Substitutions in a minibinder against a family 25 carbohydrate-binding module

A tryptophan on one of the target's strands was the hub of this site, with several residues of the starting binder gathered around its ring. The target was a carbohydrate binding module family 25 domain-containing protein from Bacillota, possibly just one domain of it, and the binder was a 77-residue minibinder. All structures and binding outcomes here were computed predictions, and none was measured experimentally.

Target sequence: MHYETHEVPVKVKPMPITYGERVTVLYNGILGQNPGEEVYVHTGYGRNDNWRMVKDIKMEKTRSGWEASFTVTDDSRLNMCFKDNHNRWDNNYGKNWSFEVHNGELGI

Starting binder: MSKYEFTDEQLEYIELYYRLGGLGPLTQEEQIEIMAKAFGELEEGKRIFNQIQEAMNKNGPPPLEKFIELVERIAAQ

A model of the two together, with the target as the first chain:
């Protein structure tokens, strides 16, 4: 196996993701390499093939990459991908990024 | 047979479109051109492109099998 890196293009903090808490998404994927672009995280909840509460959240470019913060408003899976203002998408080769959302009970 | 069926060449273009959507570098023109090649004309390519984008903005991008089904449904219109 040829590891590219231990790096990933998407990080979400804090982990685990908890319903009702704010999270910060850091994006360093392929859309973030073009100067002057607007990058959005495209979020939804539930099944990865049927998103609910779909929202585009404009990301801010920082020294660490593109960042957005938002409150997790549903206790089902948080799904995301990224798009720019030119109809380009980064959807993780069609898989998106999908994370469990905890209601606080799994923290033991 | 009322079901729309893609040729092998059409499927290759549709899968190329899908894979490159995950790569993010294709311009809008290049995305349209792939669909125009799959369906043989520019105006149909544009129509299919616009419908795909509308669907992805509503529900997030689907898995490949569902994406092919989406394109089939659009093409049959």
């Amino acid at each position: 196996m040829h590891y590219e890196t231990h790096e990933v293009p998407v990080k979400v903090k804090p982990m685990p993701i908890t319903y009702g808490e704010r999270v910060t998404v850091l994006y360093n994927g392929i859309l973030g390499q073009n100067p002057g672009e607007e990058v959005y995280v495209h979020t939804g909840y539930g099944r990865n093939d049927n998103w609910r509460m779909v929202k585009d959240i404009k990301m801010e470019k920082t020294r660490s990459g593109w960042e957005a913060s938002f409150t997790v408003t549903d206790d089902s899976r948080l799904n995301m991908c990224f798009k720019d203002n030119h109809n380009r998408w980064d959807n993780n080769y069609g898989k998106n990024w999908s994370f469990e959302v905890h209601n606080g009970e799994l923290g033991i | 047979m009322s079901k729309y069926e893609f040729t092998d060449e059409q499927l290759e273009y549709i899968e190329l479109y899908y894979r490159l959507g995950g790569l993010g570098p294709l311009t809008q023109e290049e995305q349209i051109e792939i669909m125009a090649k799959a369906f043989g004309e520019l105006e149909e390519g544009k129509r299919i492109f616009n419908q795909i984008q509308e669907a992805m903005n509503k529900n997030g991008p689907p898995p490949l099998e569902k994406f092919i089904e989406l394109v089939e449904r659009i093409a049959a219109q």

At the start, binder Q53, M56, N57 and P61 surrounded that tryptophan, W89. The binder's first helix lay against target Y93 and G94, and its second hydrogen-bonded to target N87. Each candidate carried a substitution in the incumbent, the best binder so far, and was compared with it.

For L23I, predicted binding was steady, and the incumbent stayed. Leucine and isoleucine at this first-helix position both rested against target Y93, suggesting that the ring accepted either branching pattern.

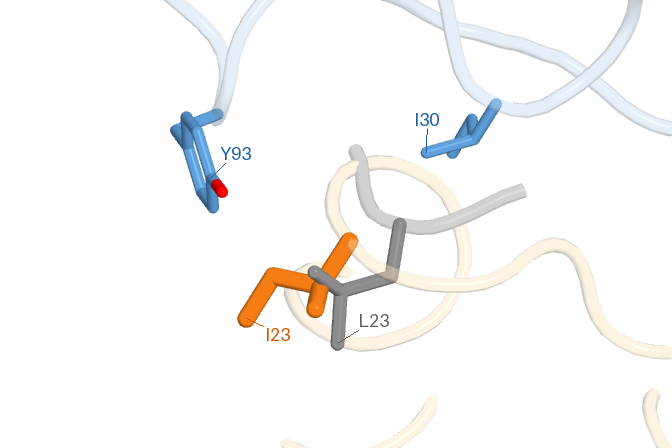
L23I near target I30 and Y93, with the old side chain gray, the new one orange and target residues blue. Each close-up shows one of several predicted models, with close polar atoms joined by dashes; only those that persist from model to model count as bonds in the text.

The Y18H variant's engagement with the target likely intensified greatly, and it became the incumbent. In the first helix, histidine gave up the tyrosine's hydrogen bond to the backbone of target G94 but still touched that residue. Elsewhere, binder P25 gained contact with target L31 and R88, and the backbone of binder N59 bonded to target H42. The smaller ring may have let the whole binder settle more closely.

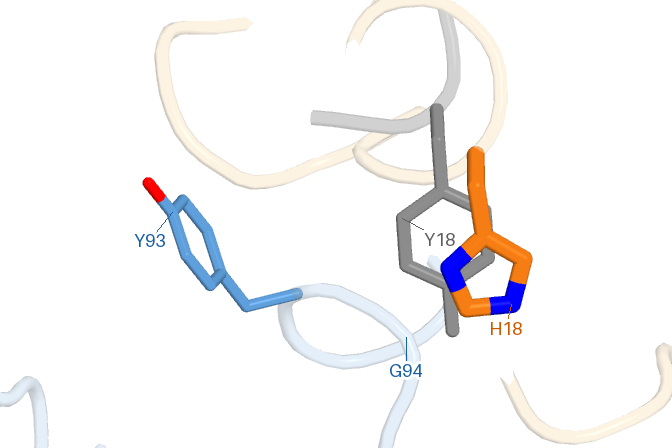
Y18H beside target Y93 and G94.

When it came to L20Y, modelled binding got worse, and leucine was retained. Neither side chain at this first-helix position made a lasting target contact, although binder P63 lost its contact with target D49. The local contacts did not explain the decline.

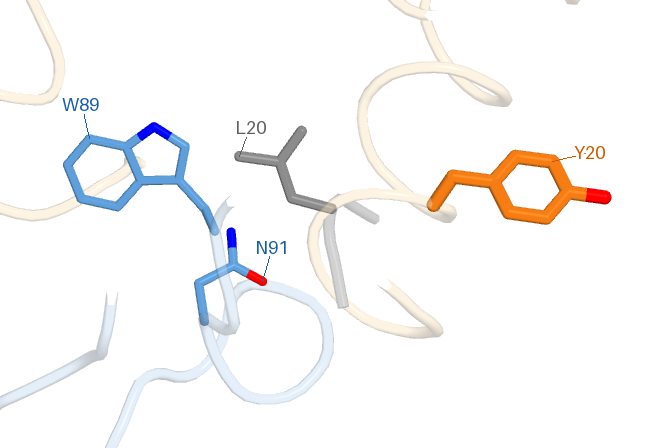
L20Y with target W89 and N91.

With P25L, the binder likely ranked above the incumbent, and the substitution was carried forward. Proline, in the loop after the first helix, had touched target I30, L31 and R88, whereas leucine touched only I30. Binder H18 also left target G94. However, new backbone-to-backbone hydrogen bonds joined binder G22 to target N91 and binder G24 to target W89. Removing proline's rigid ring plausibly freed the main chain to pair with the target, outweighing the lost packing.

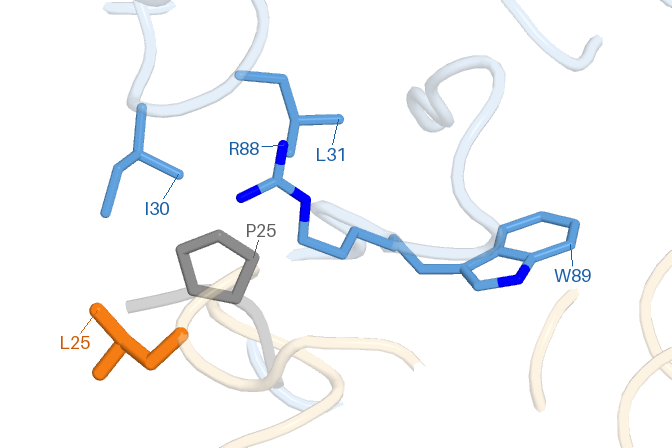
P25L with target I30, L31, R88 and W89.

Introducing G24S was predicted to lower binding sharply, so glycine stayed. Serine preserved this loop position's backbone bond to target W89 and added contact with target D90. The extra atoms may have crowded a close approach, or the loop may have needed a conformation that glycine adopts more easily.

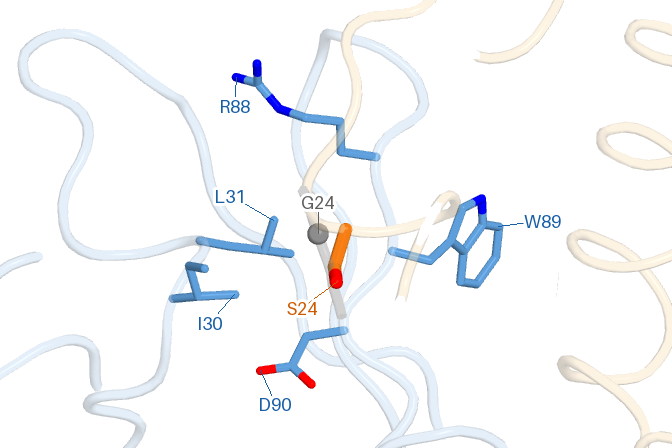
G24S among target I30, L31, R88, W89 and D90.

For computed binding, F49H was very harmful and was dropped. The third-helix phenylalanine had leaned on target N87, while histidine found no stable partner on the target, and binder L25 lost target I30. The smaller, more polar ring probably filled this space less well.

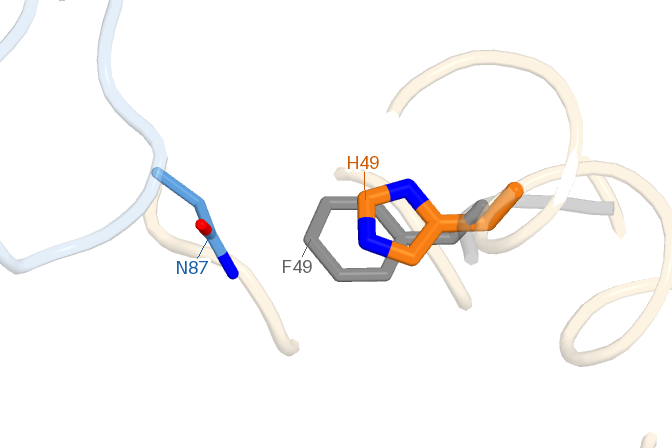
F49H beside target N87.

For G22T, expected binding was much lower, leaving the incumbent in place. Threonine, late in the first helix, kept the backbone bond to target N91 and added packing against N91, Y93 and G94, but binder L25 came away from target I30. A branched side chain may have wedged the neighboring loop out of position, so added contact need not mean a better fit.

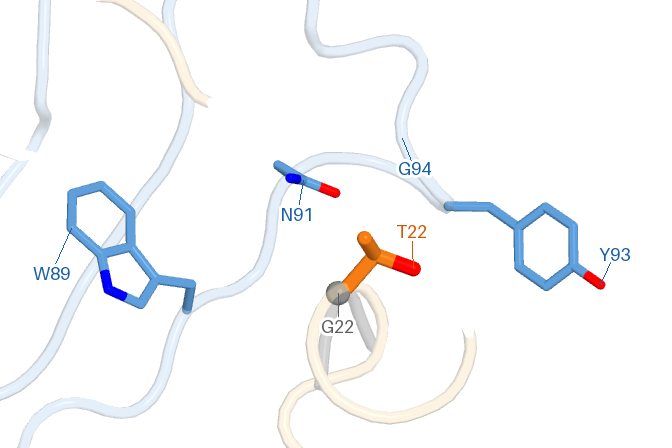
G22T with target W89, N91, Y93 and G94.

The K58W variant's engagement likely faded markedly, and it was set aside. Both lysine and tryptophan at this third-helix position only grazed target V54, so the contacts offered no explanation for so large a loss.

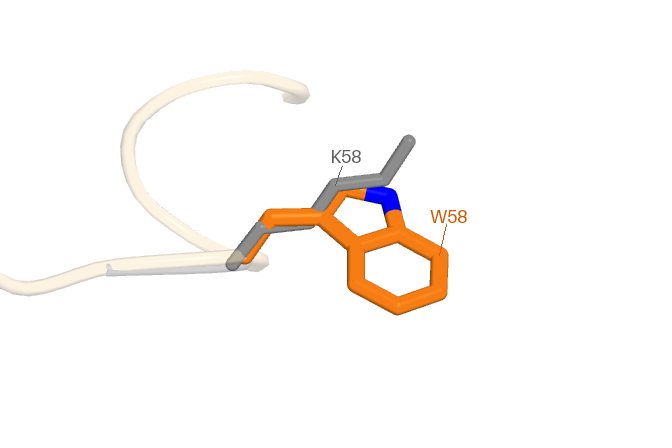
K58W, with no target residue near enough to be drawn.

When it came to L23Y, predicted binding got worse, and leucine remained. Tyrosine still met target Y93, but the contact between binder L25 and target I30 disappeared. Since isoleucine had been tolerated, the larger ring or its polar hydroxyl may have disturbed the adjoining loop.

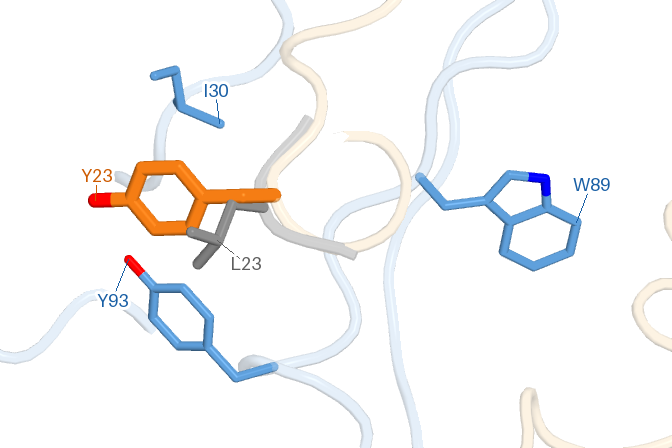
L23Y with target I30, W89 and Y93.

With Q31L, the binder likely ranked far below the incumbent and was discarded. The second-helix glutamine had hydrogen-bonded to the backbone of target N87, which a leucine side chain cannot do. Leucine made no persistent target contact, and binder F49 lost N87 too, suggesting that the bond helped to position the nearby packing.

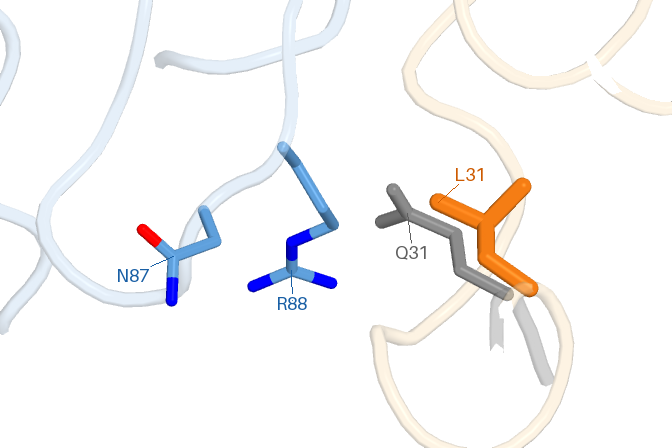
Q31L near target N87 and R88.

Introducing R19K was predicted to raise binding, and this candidate became the incumbent. Both residues lay against target Y93 from the first helix, and both carry a positive charge. Lysine's slimmer tip may have sat more comfortably by the ring, though the unchanged contacts did not establish a cause.

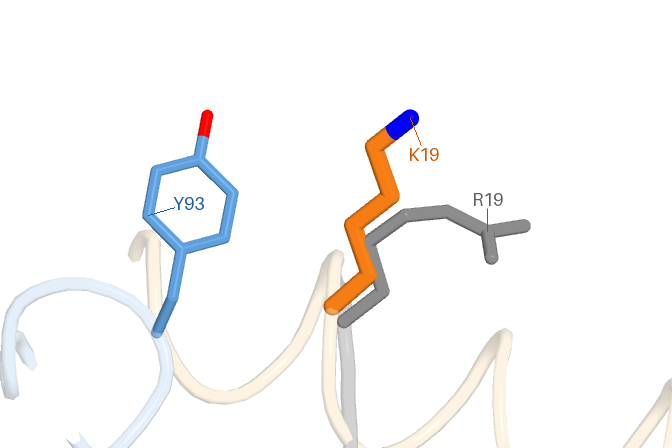
R19K beside target Y93.

For modelled binding, L25Y was harmful and was not kept. Tyrosine reached target I30 just as leucine had. Given that proline had also ranked below leucine, this loop position seemed to suit a moderately sized aliphatic side chain on an unconstrained backbone.

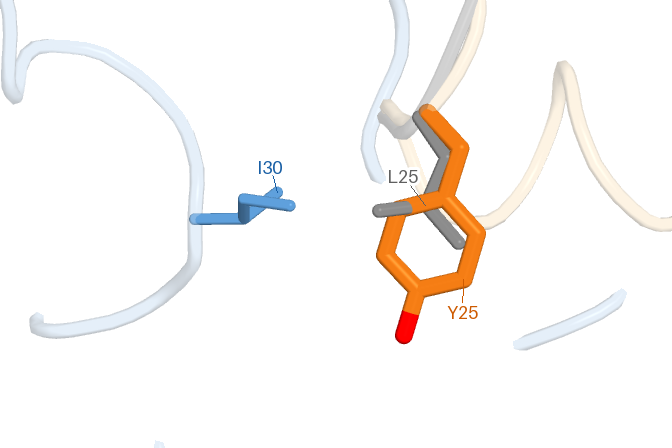
L25Y beside target I30.

For L23E, computed binding was far lower, and the incumbent held. Glutamate still touched target Y93, but binder G22 lost a backbone hydrogen bond that the incumbent made with target N92. A carboxylate is costly to shield from water, which could explain why it fared so poorly where leucine and isoleucine had done about equally well.

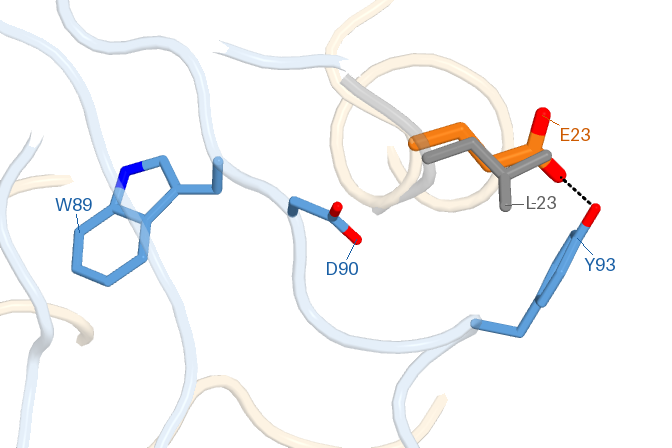
L23E with target W89, D90 and Y93.

The Q28Y variant's engagement likely faded, so glutamine stayed. Its hydrogen bond from the second helix to target N87 gave way to simple contact with the tyrosine. Against this polar amide, packing was apparently a poor replacement for a directional bond.

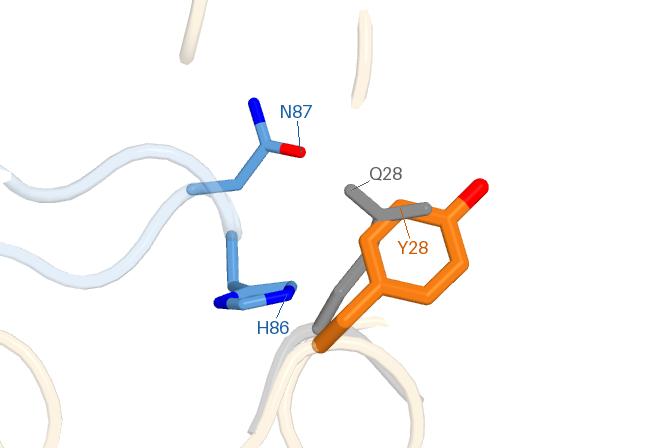
Q28Y near target H86 and N87.

When it came to Q53E, expected binding got much worse, and the candidate was rejected. From the third helix, glutamate retained both the packing against target N87 and the hydrogen bond to target W89, so the contacts alone did not account for the result. The two side chains are nearly the same shape, which pointed to the cost of placing a negative charge in the interface.

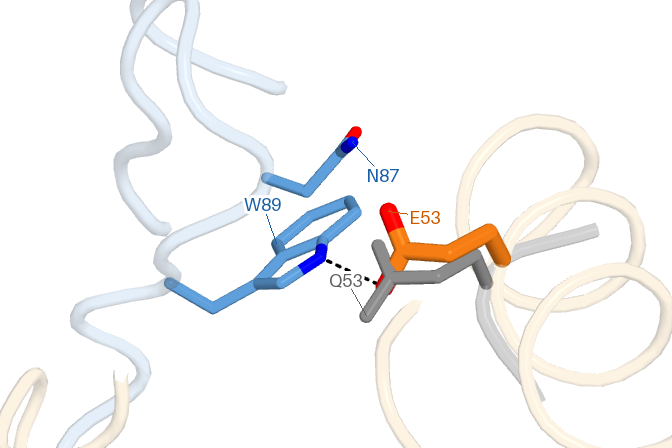
Q53E with target N87 and W89.

With N59R, the binder likely ranked alongside the incumbent, which was retained. In the loop after the third helix, arginine kept the backbone bond to target H42 but lost asparagine's bond to the backbone of target W51. Binder K66 gained a salt bridge with target D49 while also nearing the like charge of target R47. These gains and losses may have cancelled out.

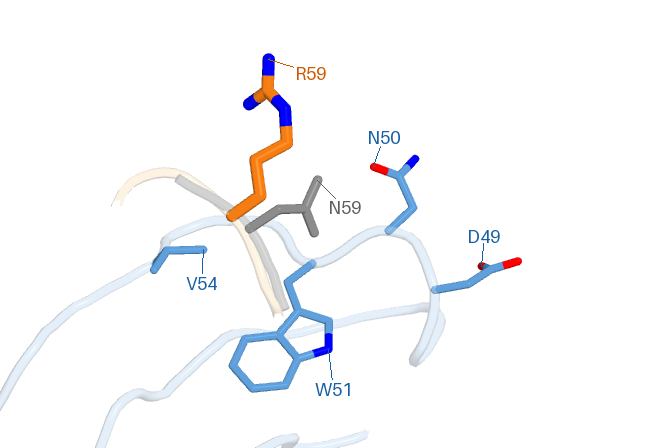
N59R with target D49, N50, W51 and V54.

Introducing P61M was predicted to lower binding severely, and proline was kept. This loop proline had nestled among target W51, C81, W89 and N91, with its backbone bonded to target N96. The methionine variant could not be placed reliably on the target, so its contacts were unknown. Proline's compact ring probably both fitted the hollow and held the loop in shape.

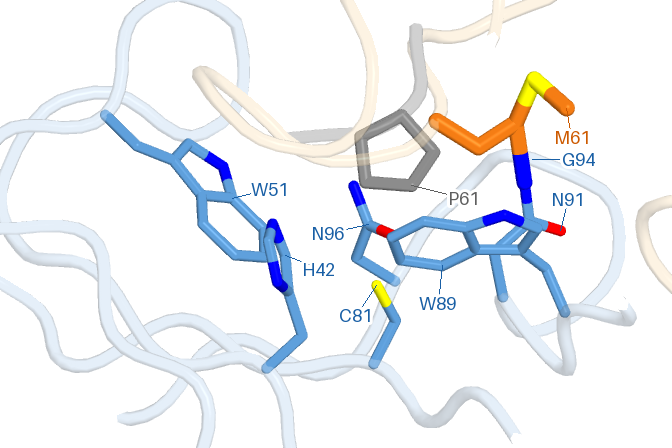
P61M with target H42, W51, C81, W89, N91, G94 and N96.

The best design overall was Y18H+P25L+R19K. It ranked far above the start in predicted binding, and its interface was modelled with confidence.

Final binder: MSKYEFTDEQLEYIELYHKLGGLGLLTQEEQIEIMAKAFGELEEGKRIFNQIQEAMNKNGPPPLEKFIELVERIAAQ

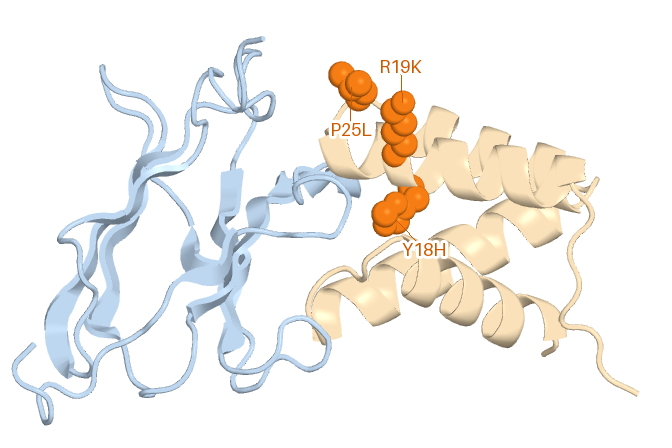
The final complex, with the target pale blue, the binder pale orange and the side chains of Y18H+P25L+R19K as orange spheres.

Taken together, the predictions favored a binder that enclosed target W89, with proline at binder position 61 and neutral glutamine at 53. Binder M56 and N57 also lay against that ring and bonded to target H42 and K83 respectively, though neither was varied. Around target N87, the preference was for hydrogen-bonding glutamines at binder positions 28 and 31 and phenylalanine at 49. By target Y93, it was for histidine at binder position 18, lysine at 19 and leucine or isoleucine at 23. Binder glycines at 22 and 24, followed by leucine at 25 against target I30, best suited the backbone pairing with target W89, N91 and N92. Binder position 59 accepted asparagine or arginine.

On the binder, the predictions argued against adding side chains at those glycines, negative charge at 23 or 53, and giving up the hydrogen bonds to target N87 or the proline at 61. They also disfavored histidine at 49, tyrosine at 18, 20, 23, 25 or 28, and tryptophan at 58. A close backbone fit with well-placed neutral polar groups appeared to matter more to this target than added bulk.